User: My target is the small ribosomal subunit protein bS20 from Mesomycoplasma hyopneumoniae: MANIKSKIKSITKMQKARAKNNAIKSRVKTAIKKAKIAISTDASNKSDLIAKAHSEISKAKSKGVFHKNKANRKISRLNLFANTYTTPAQ

My starting design is a 70-residue minibinder: PSYAEERLIARLSADDRARIQAFIVEELARPGPTVDSVSEATERRFPEIFASERMRRAIRAMVAEIMAPQ

Computed backbone of the complex, before any changes:
């Protein structure tokens, strides 16, 4: 009886942690997509959306959802994307 | 996407760019978006902007870059 209740509690705790991590990952994905759209359309709020995406990636790293290497890669790739859309001087 | 195609989209009015930005944000929030479905929806929504083949190629390249894995 007690062993079964302990196993159910452990499974529930793992399921809640997985759902929380998936929600954090989803927020990061959404923030990156919004930043990429703003960069691609040269929107007036692109700097704000880039900063928002960096913030969400850093929060995910701080909460242990991403290893620092993965977080740094996501930030670097977003910055590279932004630089690709820079208009060159003539 | 080619650098020249990206510059064509960046030369749209600020109002047109803001309208396209808002529309793509909503389309990507829908379930099961693809490069084709988002691009076709955008072309249908702004037919005067995407009357030319050059502009249609530019939006498809842009959508592909936005949807590429990060």
């Amino acid at each position: 009886m007690a062993n079964i209740k302990s196993k159910i509690k452990s499974i529930t705790k793992m399921q809640k942690a997985r759902a929380k991590n998936n929600a954090i990952k989803s927020r990061v994905k959404t923030a990156i997509k919004k930043a990429k759209i703003a960069i691609s359309t040269d929107a007036s709020n692109k700097s704000d959306l880039i900063a928002k995406a960096h913030s969400e990636i850093s929060k995910a790293k701080s909460k242990g959802v991403f290893h620092k290497n993965k977080a740094n890669r996501k930030i670097s790739r977003l910055n590279l994307f932004a630089n690709t859309y820079t208009t060159p001087a003539q | 996407p080619s650098y020249a195609e990206e510059r064509l989209i960046a030369r749209l009015s600020a109002d047109d760019r803001a309208r396209i930005q808002a529309f793509i944000v909503e389309e990507l929030a829908r379930p099961g978006p693809t490069v084709d479905s988002v691009s076709e929806a955008t072309e249908r929504r702004f037919p005067e902007i995407f009357a030319s083949e050059r502009m249609r190629r530019a939006i498809r390249a842009m959508v592909a870059e936005i949807m590429a894995p990060q």

How does it sit on the target?

Expert: The binder's second helix lies against target Ile37 and Thr41, using Arg17, Gln21, Ile24, Val25 and Leu28. From its fifth helix, Met62, Glu65 and Ile66 meet the target's Lys36 to Thr41 stretch and Phe81. The binder's tail also reaches target Lys36, while Glu6 in its first helix rests on target Tyr85. All structures and changes in binding described here are predictions, not measurements.

User: What is your verdict on Tyr3Glu: a help, a hindrance, or neither for binding?

Expert: A predicted hindrance. Tyr3, in the binder's first helix, only grazes target Thr84, yet with glutamate no reliable bound arrangement emerges. So faint a contact doesn't explain the loss. The starting design stays.

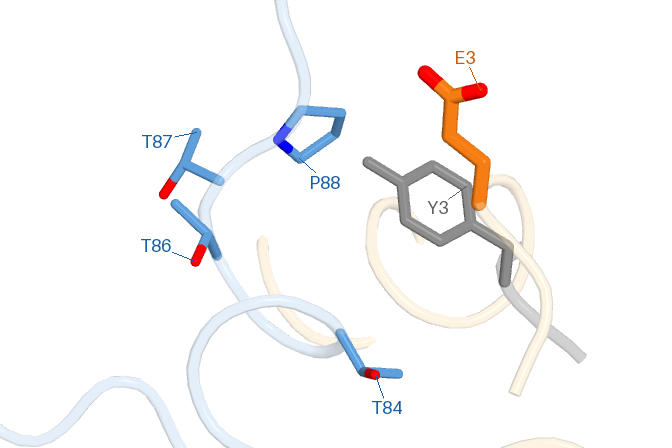
Tyr3Glu near target Thr84 and Pro88, with the old side chain gray, the new one orange and target residues blue. In every panel, a dashed line is a polar contact in that particular model; the description keeps to bonds found in a majority of the models.

User: Suppose Glu6Ala were present. Would this become a poorer binder?

Expert: No, it is predicted to be a far better one. Both side chains lie against target Tyr85, but alanine probably lets the first helix settle on that ring without having to accommodate a long, charged group. This candidate becomes the best design so far.

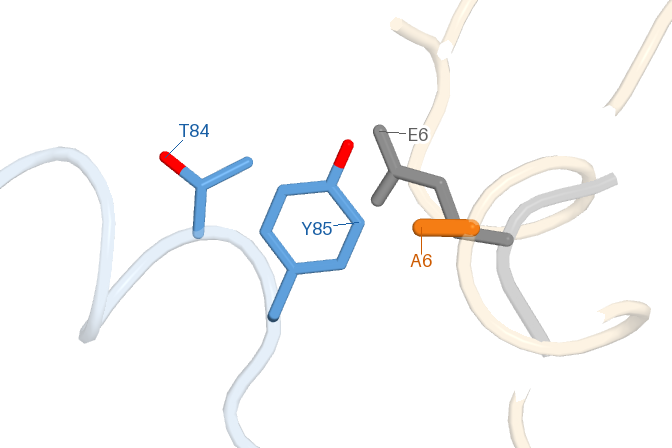
Glu6Ala beside target Thr84 and Tyr85.

User: Assess whether adding Arg17Val is likely to gain or lose affinity.

Expert: It is expected to lose a great deal. Binder Arg17 leans on target Thr41 and hydrogen-bonds to the backbone of Thr41 and Asp42. With valine, the binder has no dependable placement, plausibly because this short side chain cannot donate those bonds.

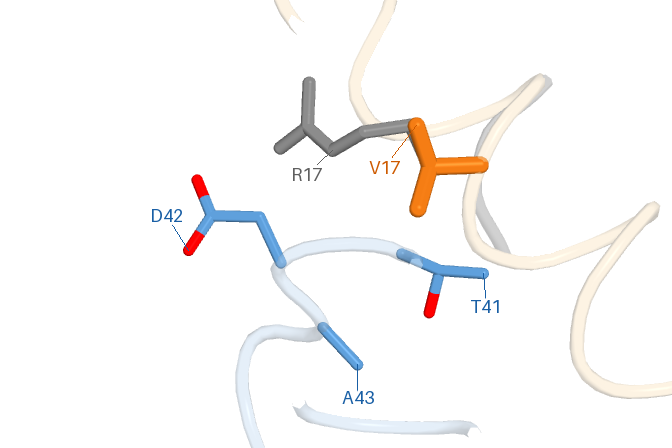
Arg17Val laid onto the earlier design's pose, near target Thr41, Asp42 and Ala43.

User: How would Pro1Ile change the interaction?

Expert: It would weaken it, according to the prediction. Neither residue keeps a lasting hold on the target from the binder's N-terminus. Far along the chain, binder Gln70 loses contact with target Arg77, but the contacts offer no clear cause. Proline stays.

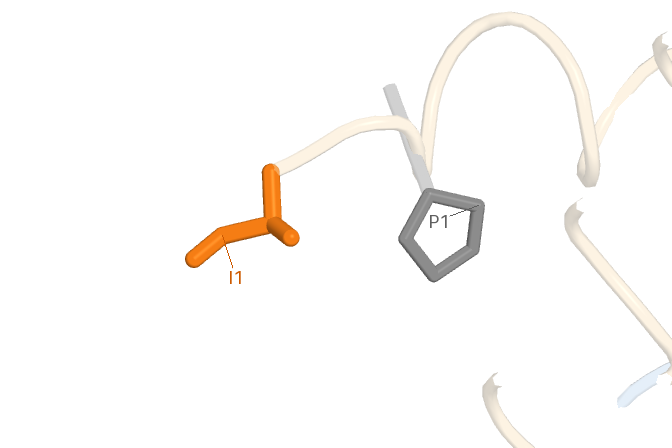
Pro1Ile with the old binder laid onto the new pose and no target residue close enough to draw.

User: Is the Glu65Leu candidate going to bind worse?

Expert: No, it is predicted to bind better. This fifth-helix position keeps its backbone hydrogen bond to target Lys36 and its contact with Phe81, and now reaches Tyr85 too. Leucine probably suits those aromatic rings better than a carboxylate does. Binder Tyr3, Ala6 and Arg7 also gain interactions with target Tyr85. Leu65 joins Ala6 in the best design so far.

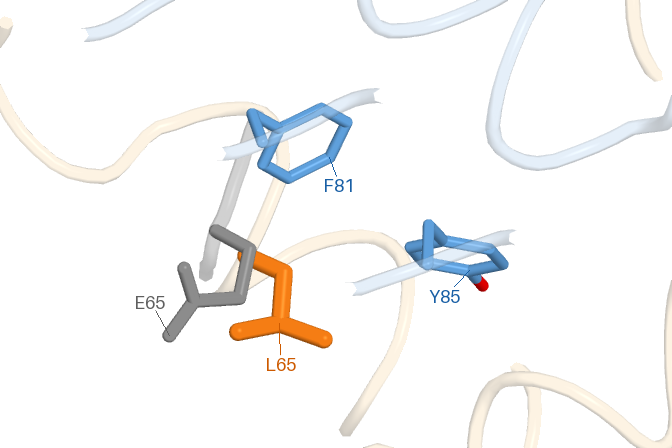
Glu65Leu beside target Phe81 and Tyr85.

User: Would you call Arg7Leu a help, a hindrance, or neither?

Expert: A major hindrance to predicted binding. From the first helix, Arg7 hydrogen-bonds to the backbone of target Thr84 and Tyr85 and lies against Tyr85 and Pro88. The leucine candidate finds no convincing fit, suggesting that the end of this target helix needs a hydrogen-bond donor as well as packing.

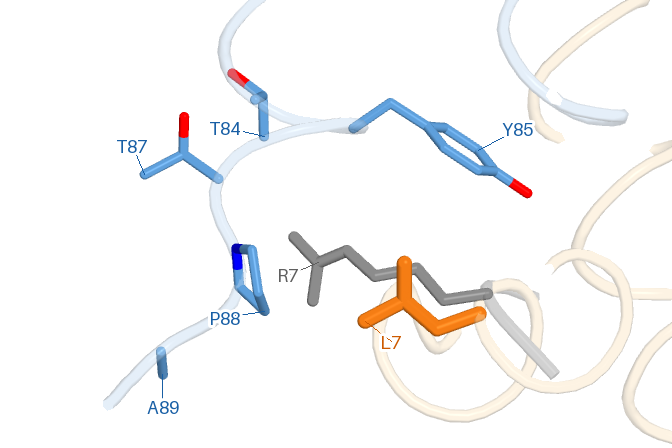
Arg7Leu laid onto the earlier design's pose, near target Thr84, Tyr85 and Pro88.

User: Suppose the binder carried Arg17Gln. Would it be poorer?

Expert: Yes, far poorer in the prediction. Glutamine still touches target Thr41 but loses the hydrogen bond to its backbone. Binder Arg7 also leaves target Pro88, and binder Gln21 loses its bond to target Asn45, although the tail's Gln70 picks up target Arg77. Polarity alone seems insufficient without arginine's reach or charge.

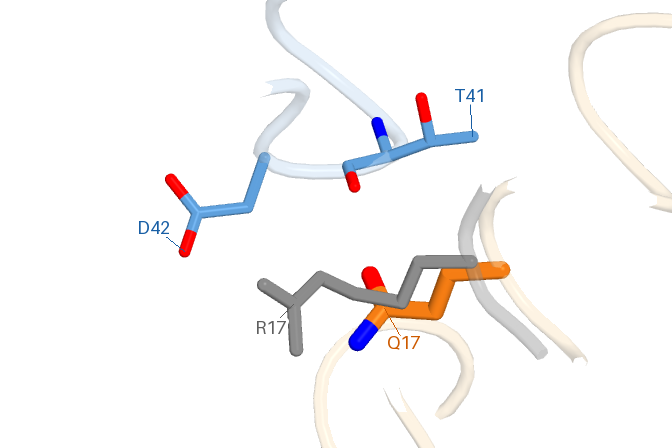
Arg17Gln beside target Thr41 and Asp42.

User: Is Tyr3Leu likely to gain or lose affinity?

Expert: Likely neither; predicted affinity holds. Like tyrosine in the best design so far, leucine rests on target Thr84 and Tyr85, so the aromatic ring appears dispensable. With no clear gain, Tyr3 stays.

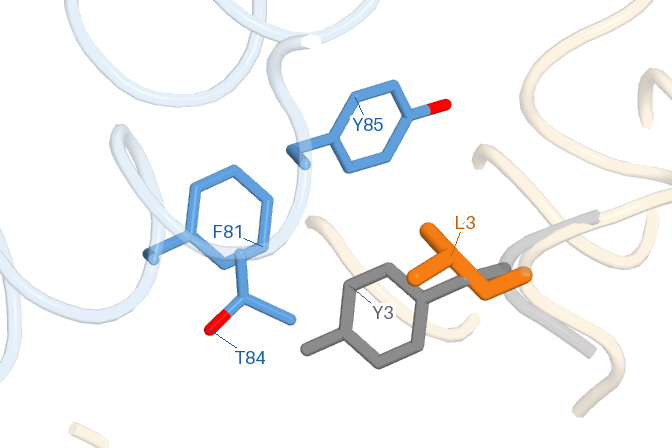
Tyr3Leu near target Phe81, Thr84 and Tyr85.

User: What would Arg17Tyr do to the interaction?

Expert: It would greatly weaken the modelled interaction. Where arginine holds target Thr41 and its backbone, tyrosine leaves the binder's position uncertain. A rigid, neutral ring probably cannot reproduce the bonding of arginine's flexible, charged side chain.

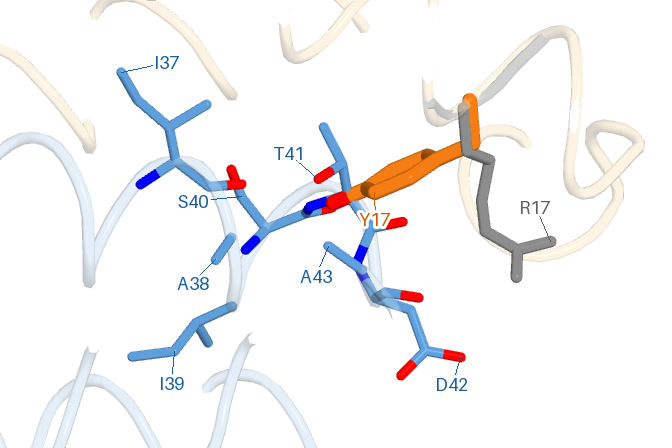
Arg17Tyr laid onto the earlier design's pose, along target Ile37 to Ala43.

User: Is Ile66Glu going to make binding worse?

Expert: Yes, far worse, as computed. Ile66, in the fifth helix, nestles against target Lys36, Ile37 and Ser40 and makes a backbone hydrogen bond to Lys36. Glutamate yields no trustworthy complex. Despite the nearby lysine, burying a charge here is probably costly.

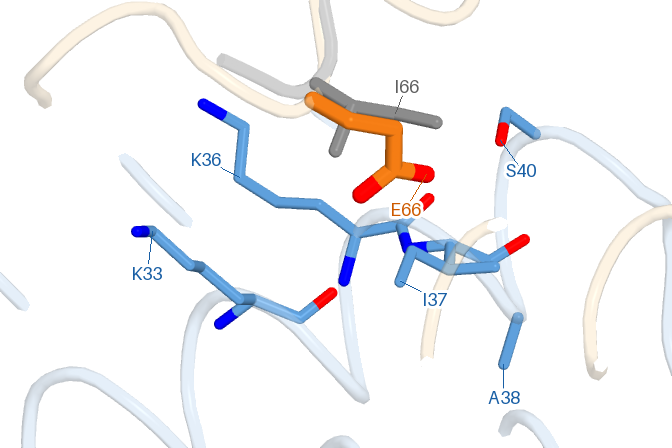
Ile66Glu laid onto the earlier design's pose, near target Lys36, Ile37 and Ser40.

User: And your verdict on Ile66Trp: help, hindrance, or neither?

Expert: A large predicted hindrance. Isoleucine's fit against target Lys36, Ile37 and Ser40 gives way to an uncertain arrangement. Tryptophan is hydrophobic too, but presumably too bulky for this space.

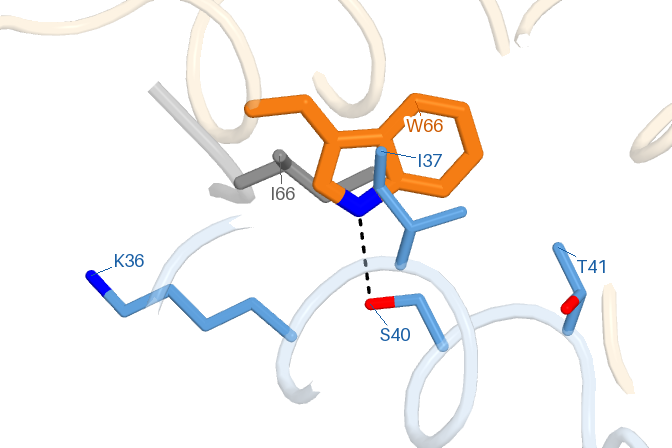
Ile66Trp beside target Lys36, Ile37, Ser40 and Thr41.

User: Suppose Leu65Trp were present. Would binding be poorer?

Expert: Yes, it is expected to be much poorer. Binder Leu65 sits against target Phe81 and Tyr85, whereas the tryptophan candidate cannot be placed with confidence. Its large ring may crowd those aromatics instead of stacking with them.

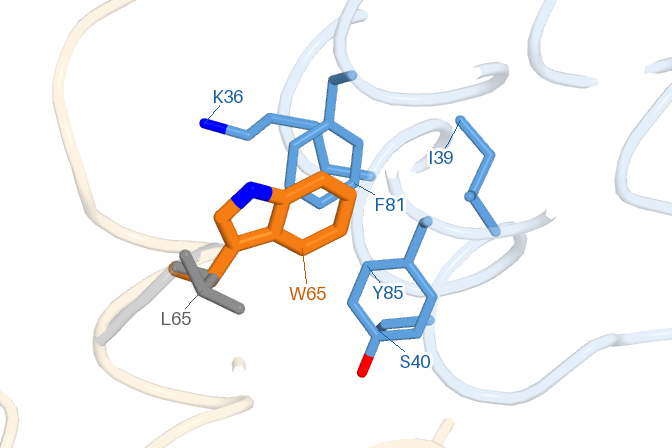
Leu65Trp laid onto the earlier design's pose, near target Lys36, Phe81 and Tyr85.

User: Assess whether Ile66Asp would gain or lose affinity.

Expert: It is predicted to lose heavily. No well-defined complex emerges. Aspartate brings glutamate's charge on a shorter side chain, and probably cannot replace isoleucine's nonpolar contact with target Lys36 and Ile37.

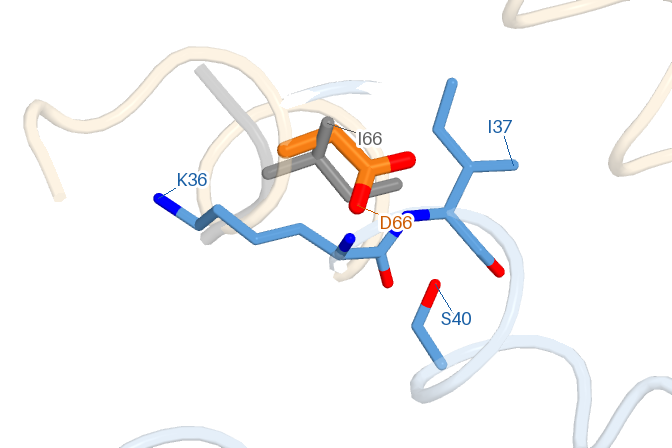
Ile66Asp laid onto the earlier design's pose, near target Lys36, Ile37 and Ser40.

User: How would Met62Leu alter the interaction?

Expert: It would sharply weaken predicted binding. Met62, in the fifth helix, lies across target Ser40 and Thr41, and with leucine the docking becomes unreliable. Both are hydrophobic, so methionine's slender, flexible shape may be what matters.

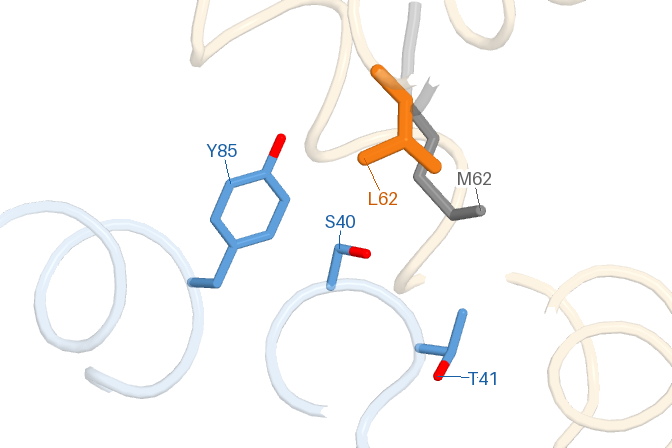
Met62Leu near target Ser40, Thr41 and Tyr85.

User: Is the Ile66Thr candidate going to bind worse?

Expert: Yes, the prediction is far worse. The candidate has no secure placement on the target. Threonine branches like isoleucine but is smaller and polar, so it likely offers too little hydrophobic surface to target Lys36 and Ile37.

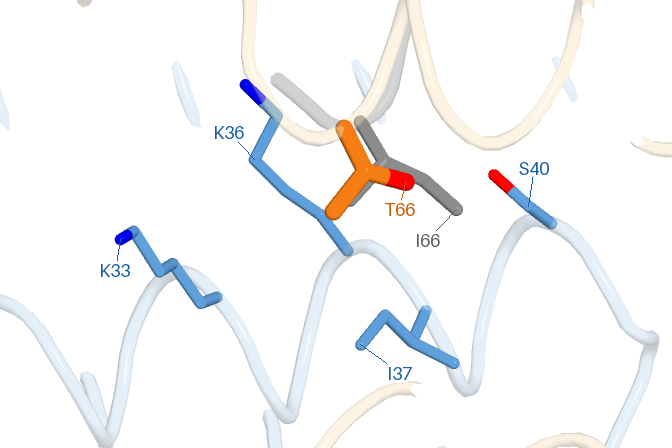
Ile66Thr beside target Lys33, Lys36, Ile37 and Ser40.

User: Is Met62Ile a help, a hindrance, or neither?

Expert: A severe hindrance to computed binding. No credible fit replaces methionine's contact with target Ser40 and Thr41. Together with the leucine result, this suggests that shorter, branched side chains suit the spot poorly.

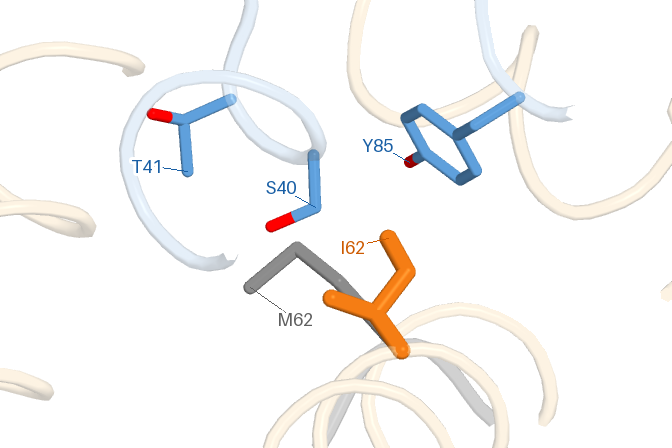
Met62Ile near target Ser40, Thr41 and Tyr85.

User: Suppose Ile24Phe were present. Would this be a poorer binder?

Expert: No, it is predicted to be about as good. This second-helix position still touches target Ile37. Binder Leu28 gains packing and a backbone hydrogen bond with target Lys33, but binder Ala6 and Val25 lose their holds on target Tyr85 and Ile37, respectively. The gains and losses may cancel, and the change is not kept.

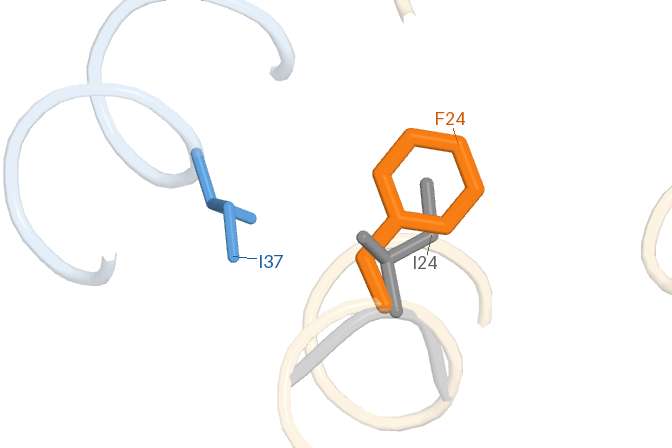
Ile24Phe beside target Ile37.

User: Assess whether Ile24Leu is likely to gain or lose affinity.

Expert: It is expected to gain affinity. Leucine keeps the contact with target Ile37. Binder Leu28 again engages target Lys33, now without the losses seen with phenylalanine, and binder Arg7 adds a hydrogen bond to the backbone of target Thr87. Leucine's shape may seat the helix more comfortably. This becomes the best design so far.

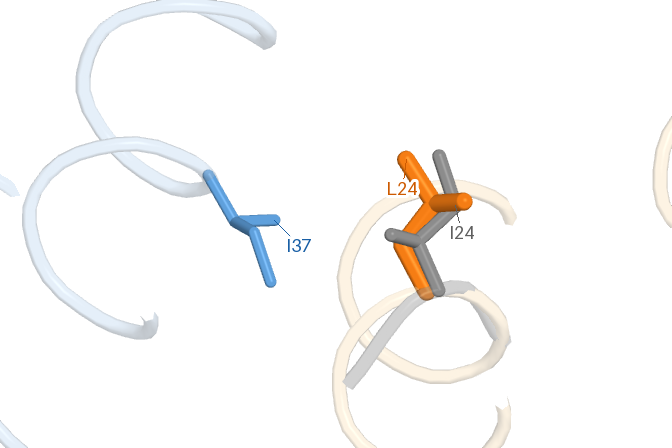
Ile24Leu beside target Ile37.

User: How would Ala6Met change the interaction?

Expert: It would weaken the modelled interaction. Methionine still touches target Tyr85, but alanine's backbone hydrogen bond to it disappears, and binder Tyr3 and Arg7 stop packing against it. Binder Gln70 also leaves target Arg77, while binder Arg17 gains a bond to the backbone of target Asp42. Like glutamate, methionine may be too long to let the first helix sit close.

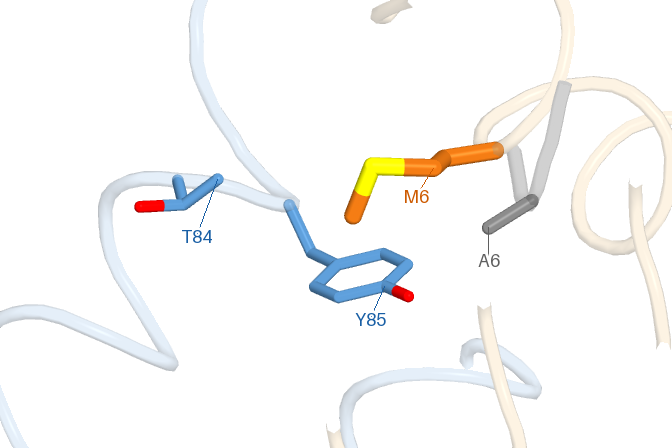
Ala6Met beside target Thr84 and Tyr85.

User: Which design is best overall?

Expert: The one combining Glu6Ala, Ile24Leu and Glu65Leu. It is predicted to bind far better than the start, and its interface is modelled with confidence: PSYAEARLIARLSADDRARIQAFLVEELARPGPTVDSVSEATERRFPEIFASERMRRAIRAMVALIMAPQ

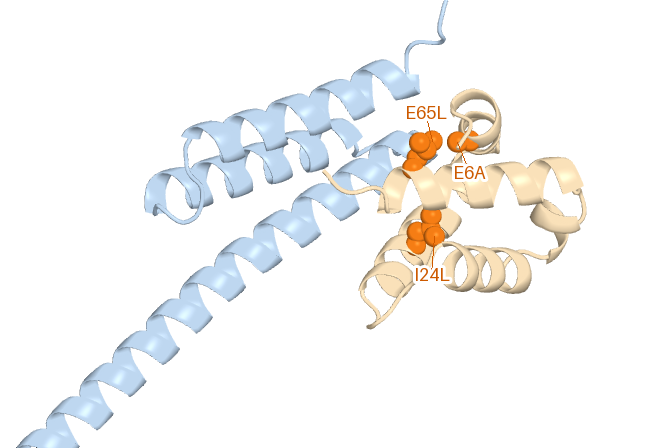
The final complex, with the target pale blue, the binder pale orange and the Glu6Ala, Ile24Leu and Glu65Leu side chains as orange spheres.

User: What does this target want from a binder?

Expert: The predictions favor closely fitted hydrophobic side chains flanked by arginines that bond to the target's backbone. Around target Ile37, they favor leucine at binder position 24 and isoleucine at 66, supported by Gln21, Val25 and Leu28, which no candidate varies. They also prefer flexible methionine at 62 against target Ser40 and Thr41, leucine at 65 against target Phe81, and small alanine at 6 against target Tyr85. Binder Arg17 holds the backbone at target Thr41, and binder Arg7 does so around target Tyr85. Binder position 3 accepts tyrosine or leucine.

The predictions argue against replacing either arginine, and against acidic residues at binder positions 3, 6, 65 and 66. They also disfavor threonine at 66, tryptophan at 65 or 66, branched side chains at 62 and long ones at 6.